Researcher: The target is dihydrofolate reductase from Planctomycetota: MLIAIVASTPDGIIGLDQDMPWRLSSDLKRFKALTMGGTLLMGRKTFDSIGRALPGRRTWVLTRNPDWSAEGVTTVSDADAILAESRQRDVYVVGGGEIYRQWLPACDQLWWTRVWANLEGDTRVDLPLDQFRVVSQLSVPMTAKDEYPTDWLRMKRVNA

The starting minibinder is: MRLRLVDLRIVRGPDASGRPVYFLSAEYADDEDTGRLFERAFNEDNRFDTLEEAERAKERLLRQ

Backbone model:
């Protein structure tokens, strides 16, 4: 399956200055637990922000630059290779904004961390929420380790 | 196609300076496909500086 994983404000802010404008330890812990053994699909800027291939997951970076490489990373430039991987195991689309715009239309599920914050940002996603139905929802309070209150929504594509 | 209000709540969250902001979260479902979520209320019109403003906006939605 193709699954989009997005943390955003309600109005679609996902980043500021090539970084996330929040720290949400519960969201990172959930992300690790749910993506273990799968494939992470990301753009180069998102990989640079993470800084390394994450343990226990395949890290695929979508780029058309044939000279770019990184330790533990599979470089991809072909949509058919990504679709083929999604038939073998879950592929998690994890950003950034350009990767979401390209791949959200093909995603079977959307896992949304709705961050209840009024923040400025320079990177935005337009989530196609009308194409998905909520399967489960969890509200997570603000704490010392989660700077903002959040909802975690697991959503499935509606077959129209 | 009719939309039905299925969740309506006020959520308190901070802005970047730590001041409280109140969000009116309104979720609608399609009566013919009860699983579809229509969330169009996450903009400047649904963010408030005070709880009183958010409560008034919530009351307006409930009366519709």
């Amino acid at each position: 399956m193709l699954i989009a994983i997005v943390a955003s404000t309600p109005d679609g802010i996902i980043g500021l200055d090539q970084d996330m404008p929040w720290r949400l330890s519960s969201d990172l812990k959930r992300f690790k637990a749910l993506t273990m053994g799968g494939t992470l699909l990301m753009g180069r800027k998102t990989f640079d922000s993470i800084g390394r291939a994450l343990p226990g997951r395949r890290t695929w970076v979508l780029t058309r630059n044939p000279d770019w490489s990184a330790e533990g990373v599979t470089t991809v430039s072909d949509a058919d290779a990504i679709l083929a991987e999604s038939r073998q195991r879950d592929v998690y689309v994890v950003g950034g904004g350009e990767i979401y715009r390209q791949w959200l239309p093909a995603c079977d599920q959307l896992w949304w961390t709705r961050v209840w914050a009024n923040l400025e940002g320079d990177t935005r996603v337009d989530l196609p929420l009308d194409q998905f139905r909520v399967v489960s929802q969890l509200s997570v309070p603000m704490t010392a380790k989660d700077e903002y209150p959040t909802d975690w929504l697991r959503m499935k594509r509606v077959n129209a | 196609m009719r939309l039905r209000l299925v969740d309506l709540r006020i959520v308190r969250g901070p802005d970047a300076s730590g001041r409280p902001v109140y969000f009116l979260s309104a979720e609608y479902a399609d009566d013919e496909d009860t699983g579809r979520l229509f969330e169009r209320a996450f903009n400047e019109d649904n963010r408030f500086d005070t709880l009183e403003e958010a409560e008034r906006a919530k009351e307006r939605l409930l009366r519709q």

Modeller: All structures and binding effects here are computed predictions, not measurements.

Researcher: What do the binder loop changes A16R, G35A and R40Q do?

Modeller: The variant ranks lower, so the starting design remains the current lead. A16 and G35 only graze the target, and R40 has no stable contact. The variant cannot be placed reliably, leaving the cause unclear.

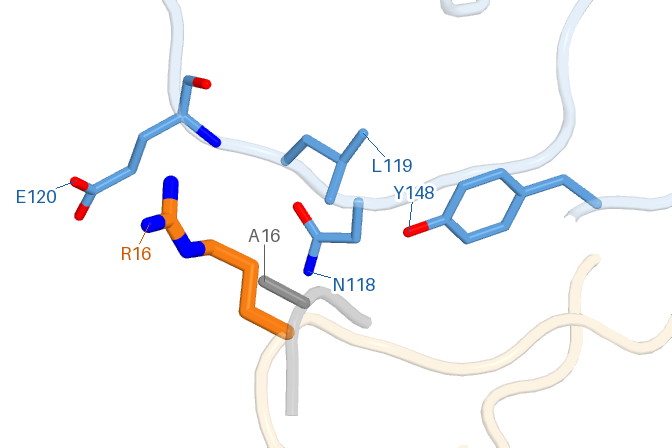
A16R, old side chain gray and new orange, with target N118, L119 and Y148 in blue. Only one of the repeated predictions is pictured each time, with dashes for its possible hydrogen bonds; the description keeps to bonds found in a majority of the models.

Researcher: And R36E in strand 3, with loop changes G35S and F42L?

Modeller: It is a poorer predicted binder. In the current lead, R36 hydrogen-bonds to the backbone of target D130, and F42 rests against target P10 and W116. Either contact might suffer, but the new placement is uncertain.

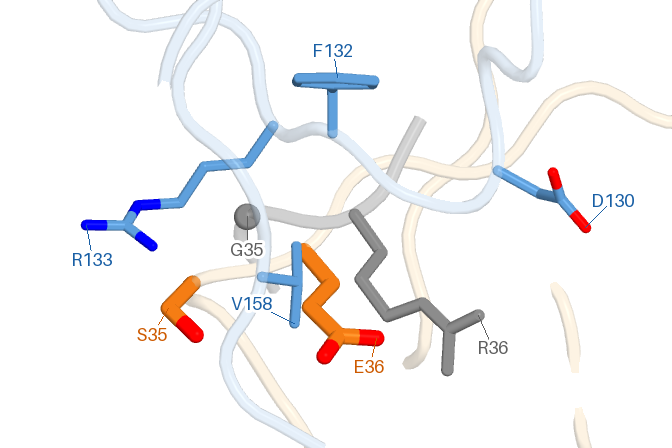
R36E and G35S overlaid on the earlier pose, with target D130 and R133.

Researcher: What about N43G alone, in a loop?

Modeller: It ranks far higher and becomes the current lead. N43 has no stable contact, and glycine merely brushes target D11. Elsewhere, binder P14 and L37 gain backbone hydrogen bonds to target N118 and V134 respectively, and binder R36 settles against target R133, although binder E27 loses its salt bridge to target R114. Glycine's flexibility may let the strands seat better.

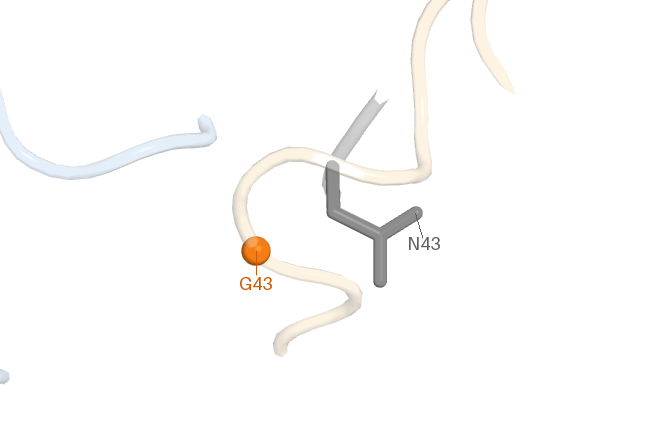
N43G on the binder.

Researcher: What follows from P14R in strand 1, with loop changes G35S and E39V?

Modeller: This is a better predicted binder, and all three changes carry forward. R14 keeps the backbone bond to target N118, adds one to W116, and lies against M142 as well as Y148. Unlike proline, arginine has a backbone NH to donate, which may help. Position 39 trades a salt bridge with target R114 for nonpolar contact with V134, while S35 makes no lasting contact. No change can be credited separately.

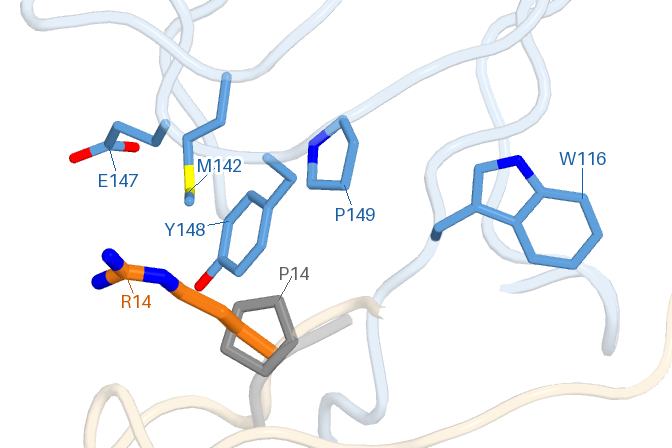
P14R with target W116, M142 and Y148.

Researcher: How does R36Y fare?

Modeller: It ranks far lower. R36 lies against target R133, whereas tyrosine leaves no dependable placement. Arginine's long, flexible chain may suit this spot despite the like charges.

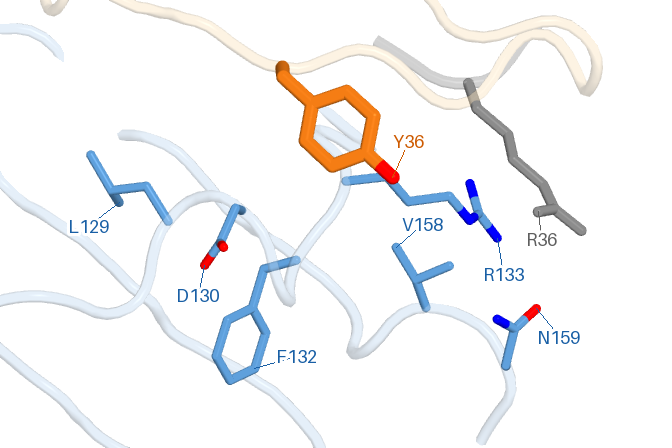
R36Y overlaid on the earlier pose, with target D130 and R133.

Researcher: And its strand neighbour, L37F?

Modeller: By the model, it is much less likely to bind. L37's backbone bond to target V134 disappears, and phenylalanine only skims R133 and V134. The bulky ring probably disturbs the backbone pairing.

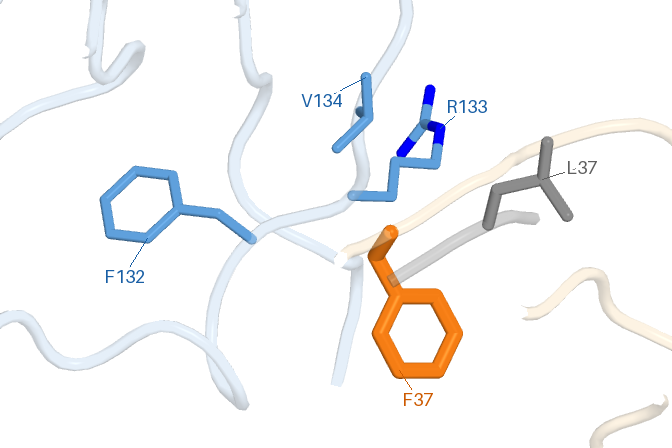
L37F with target F132, R133 and V134.

Researcher: What of R12K and G13R in strand 1, plus R36F?

Modeller: That variant is far inferior by the score. R12 and G13 lightly touch target P149 beforehand, and the new contacts are uncertain. Another ring at binder position 36 may be responsible, though replacing glycine could also cause crowding.

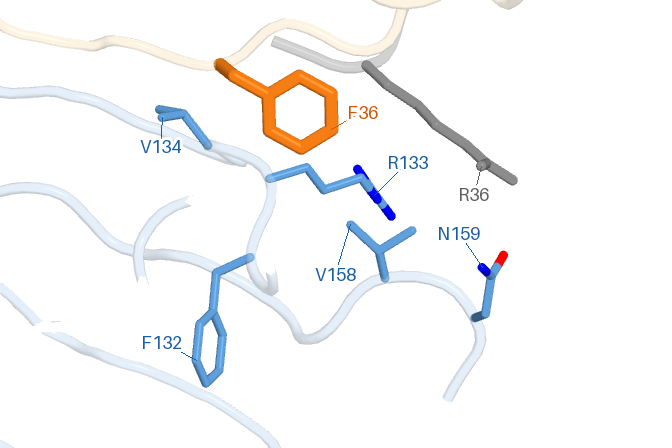
R36F overlaid on the earlier pose, with target F132 and R133.

Researcher: Suppose R12K comes with L37M and F38Q in strand 3?

Modeller: It ranks far lower. The binder shifts, position 37 loses its backbone bond to target V134, and position 38 gives up its fit against target F132, R133 and V158. Strand 3 seems to lose its anchorage.

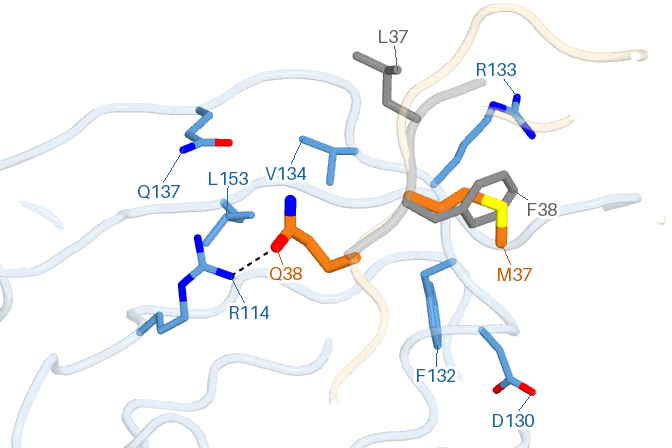
F38Q and L37M with target D130, F132, R133 and V134.

Researcher: And F38Q by itself?

Modeller: It is a poorer predicted binder. Glutamine hydrogen-bonds to the target backbone at D130 and F132, but that apparently cannot replace the ring's broad nonpolar contact.

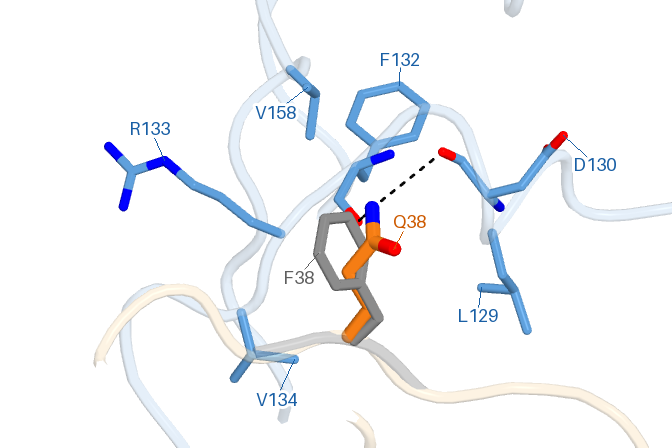
F38Q with target D130, F132, R133 and V158.

Researcher: How about S25T in strand 2, with A16S and R40N?

Modeller: The variant ranks far lower. Local contacts change little and hardly explain it: T25, like serine, meets target W116. Elsewhere, however, binder strand 3 loses contacts with target F132, R133 and V134.

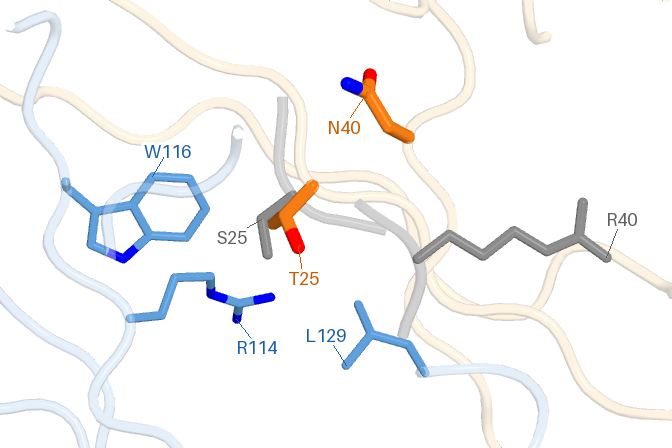
S25T and R40N with target R114, W116 and L129.

Researcher: What do A16F, R36M and the loop change A41W give?

Modeller: A much poorer predicted binder. A16 sits lightly by target N118, and A41 by P10 and L129. Large rings may not fit there, and R36 is replaced too, but no trustworthy placement separates these explanations.

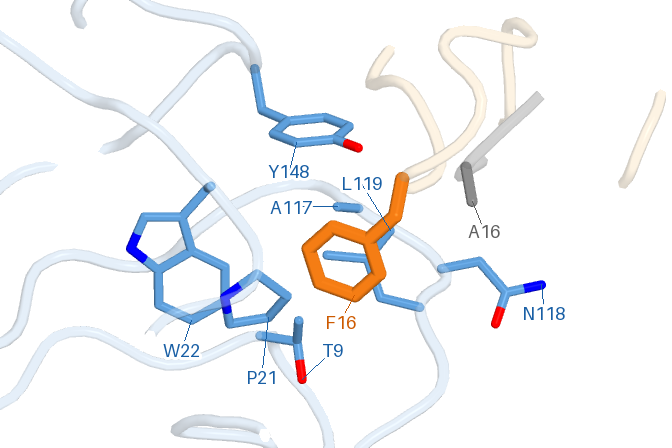
A16F overlaid on the earlier pose, with target N118, L119 and Y148.

Researcher: And F23Y in strand 2, with R40D and F42W?

Modeller: It is inferior by the score. Y23 keeps the ring contact with target P10 and W116 and hydrogen-bonds to the backbone of A117 and N118, while binder W42 reaches target P10. Binder V39 loses contact with target V134, which may offset those additions.

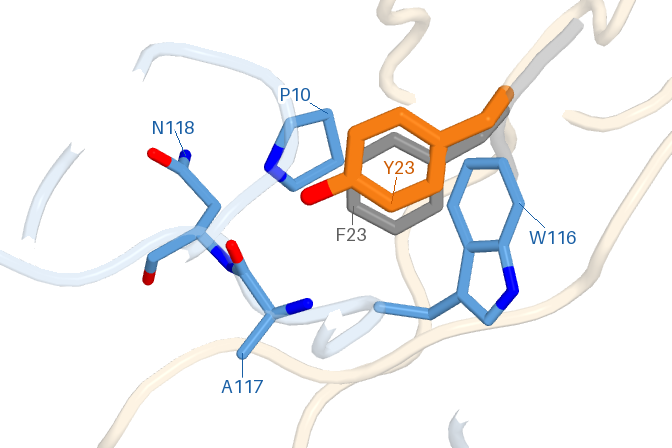
F23Y with target P10, W116, A117 and N118.

Researcher: What happens with A16V, F23M and R36K?

Modeller: Binding is much less likely, by the model. No reliable arrangement emerges. Methionine may miss the ring's fit against target P10, W116 and A117, and lysine keeps arginine's charge without its shape, but neither change is isolated.

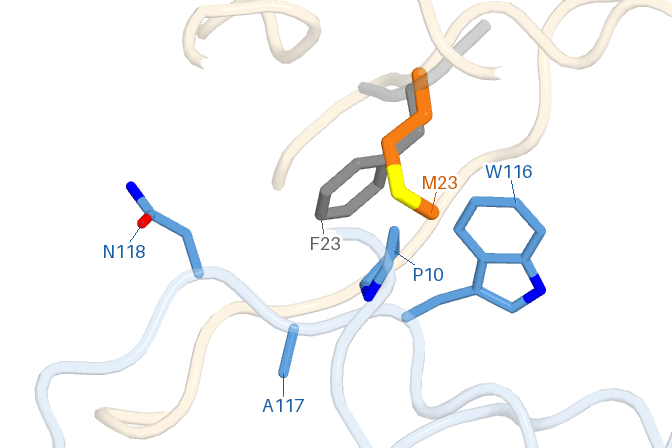
F23M overlaid on the earlier pose, with target P10, W116 and A117.

Researcher: And V11T in strand 1, with F23L and E27F in strand 2?

Modeller: It ranks far lower. In the current lead, V11 and F23 both press against target W116, and E27 grazes target Q137. The new contacts are uncertain, but a polar threonine and a smaller leucine may cover that tryptophan poorly.

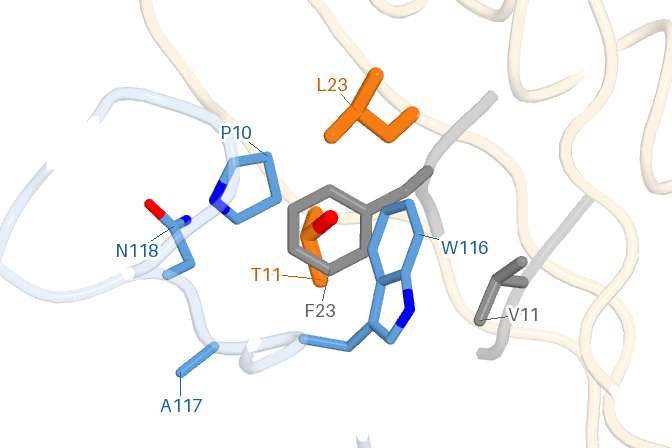
F23L and V11T with target P10 and W116.

Researcher: How do L37I, F38V and F42Y compare?

Modeller: Together they rank lower. I37 preserves the backbone bond to target V134, and Y42 brushes target P10 and D11. V38 loses the phenylalanine's contacts, suggesting valine is too short.

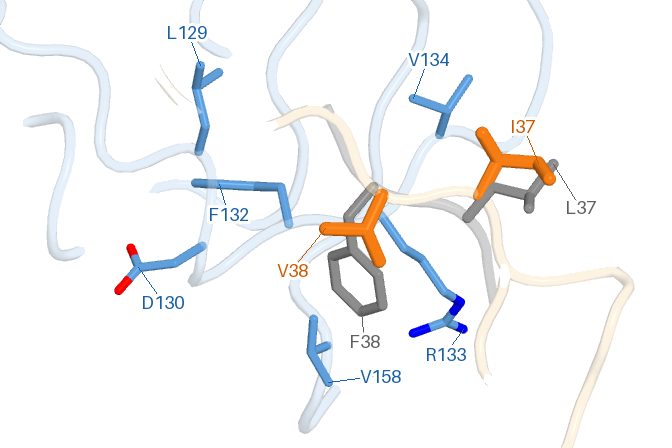
F38V and L37I with target F132, V134 and V158.

Researcher: What about R14L, S25R and the loop change R47L?

Modeller: This is a far poorer predicted binder. It removes R47's salt bridge to target D11, alters the side chain against target M142 and Y148, and enlarges a small residue beside W116. With the placement unresolved, any of these could matter.

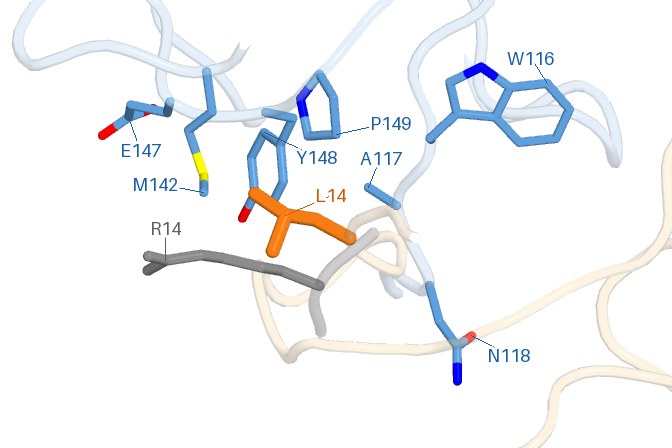
R14L overlaid on the earlier pose, with target W116, M142 and Y148.

Researcher: And Y28S in strand 2, with F42L and R47M?

Modeller: By the score, it is far inferior. M47 stays against target D11 and N118 without arginine's salt bridge and hydrogen bond. Binder R36 and L37 lose their hold on target R133 and V134. Binder positions 28 and 42 make little contact, so any effect from them may be indirect.

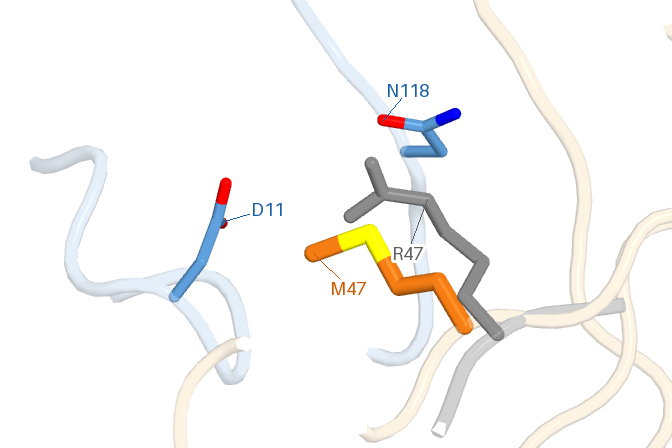
R47M with target D11 and N118.

Researcher: What about A16S, E27Y and R47M?

Modeller: The variant ranks higher and becomes the current lead. Where E27 only grazes target Q137, Y27 hydrogen-bonds to target R114 and leans on V134. Binder V39 also gains contact with target L153. S16 remains peripheral, and M47 again trades polar bonds for simple contact. Since A16S and R47M also occur in lower-ranking variants, tyrosine is the likeliest contributor, though it is not isolated.

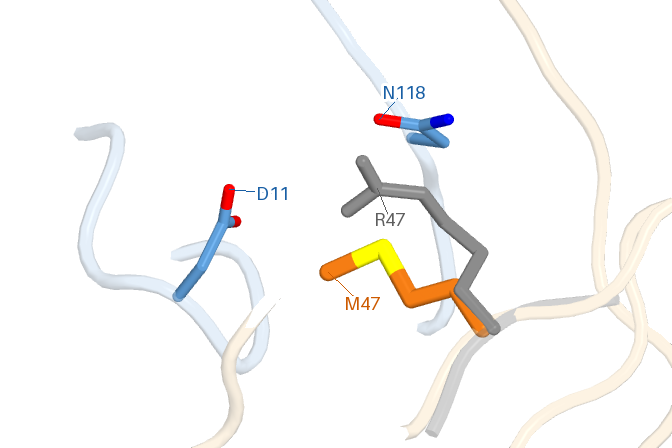
R47M beside target D11 and N118.

Researcher: And L8V and R12E in strand 1, with Y28S?

Modeller: It ranks about the same, so the current lead stays. Positions 8 and 28 have no stable target contact, and 12 still skims target P149. Binder S16 and Y27 gain contacts while V21 and R36 lose some, perhaps balancing out.

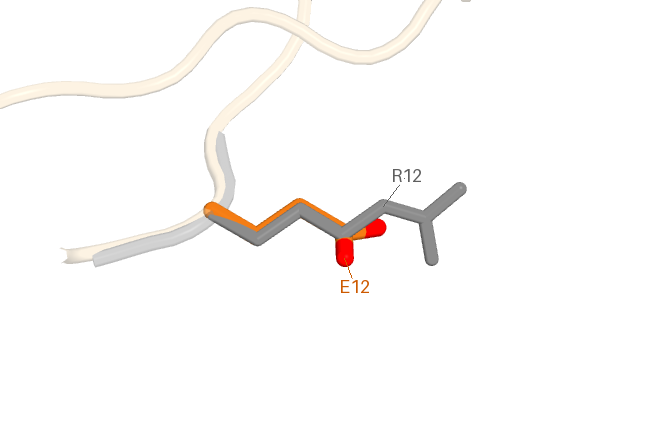
R12E on the binder.

Researcher: Which design is best overall?

Modeller: The one carrying P14R, A16S, E27Y, G35S, E39V, N43G and R47M. It ranks far higher than the start, with a confidently predicted interface: MRLRLVDLRIVRGRDSSGRPVYFLSAYYADDEDTSRLFVRAFGEDNMFDTLEEAERAKERLLRQ

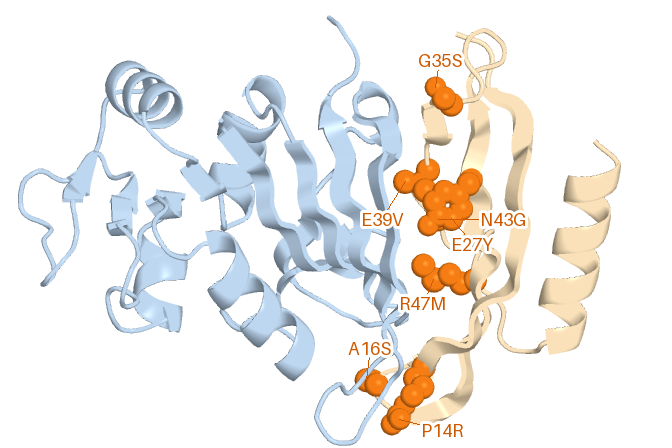
The final complex, target pale blue and binder pale orange, with side chains changed from the start as orange spheres.

Researcher: What does this target want from a binder?

Modeller: The predictions favor backbone pairing at two sites: binder 14 with target W116 and N118, and binder 37 with target V134.

At the first, they favor arginine at 14 against target M142 and Y148, with the binder's nonpolar V11, aromatic F23 and F42, and small S25 around target W116. Binder M47 meets target D11 and N118, where a salt bridge appears dispensable.

At the second, they favor a binder with arginine at 36, leucine at 37, phenylalanine at 38 and a small hydrophobic residue at 39. Tyrosine at 27 offers both a ring and a hydrogen bond, and glycine at 43 appears to help indirectly.

Single changes argue against tyrosine at 36, phenylalanine at 37 and glutamine at 38. Combined changes suggest, less firmly, avoiding bulk at 16 or losing the ring at 23. Extra hydrogen bonds do not assure a better predicted binder when nonpolar contact is lost.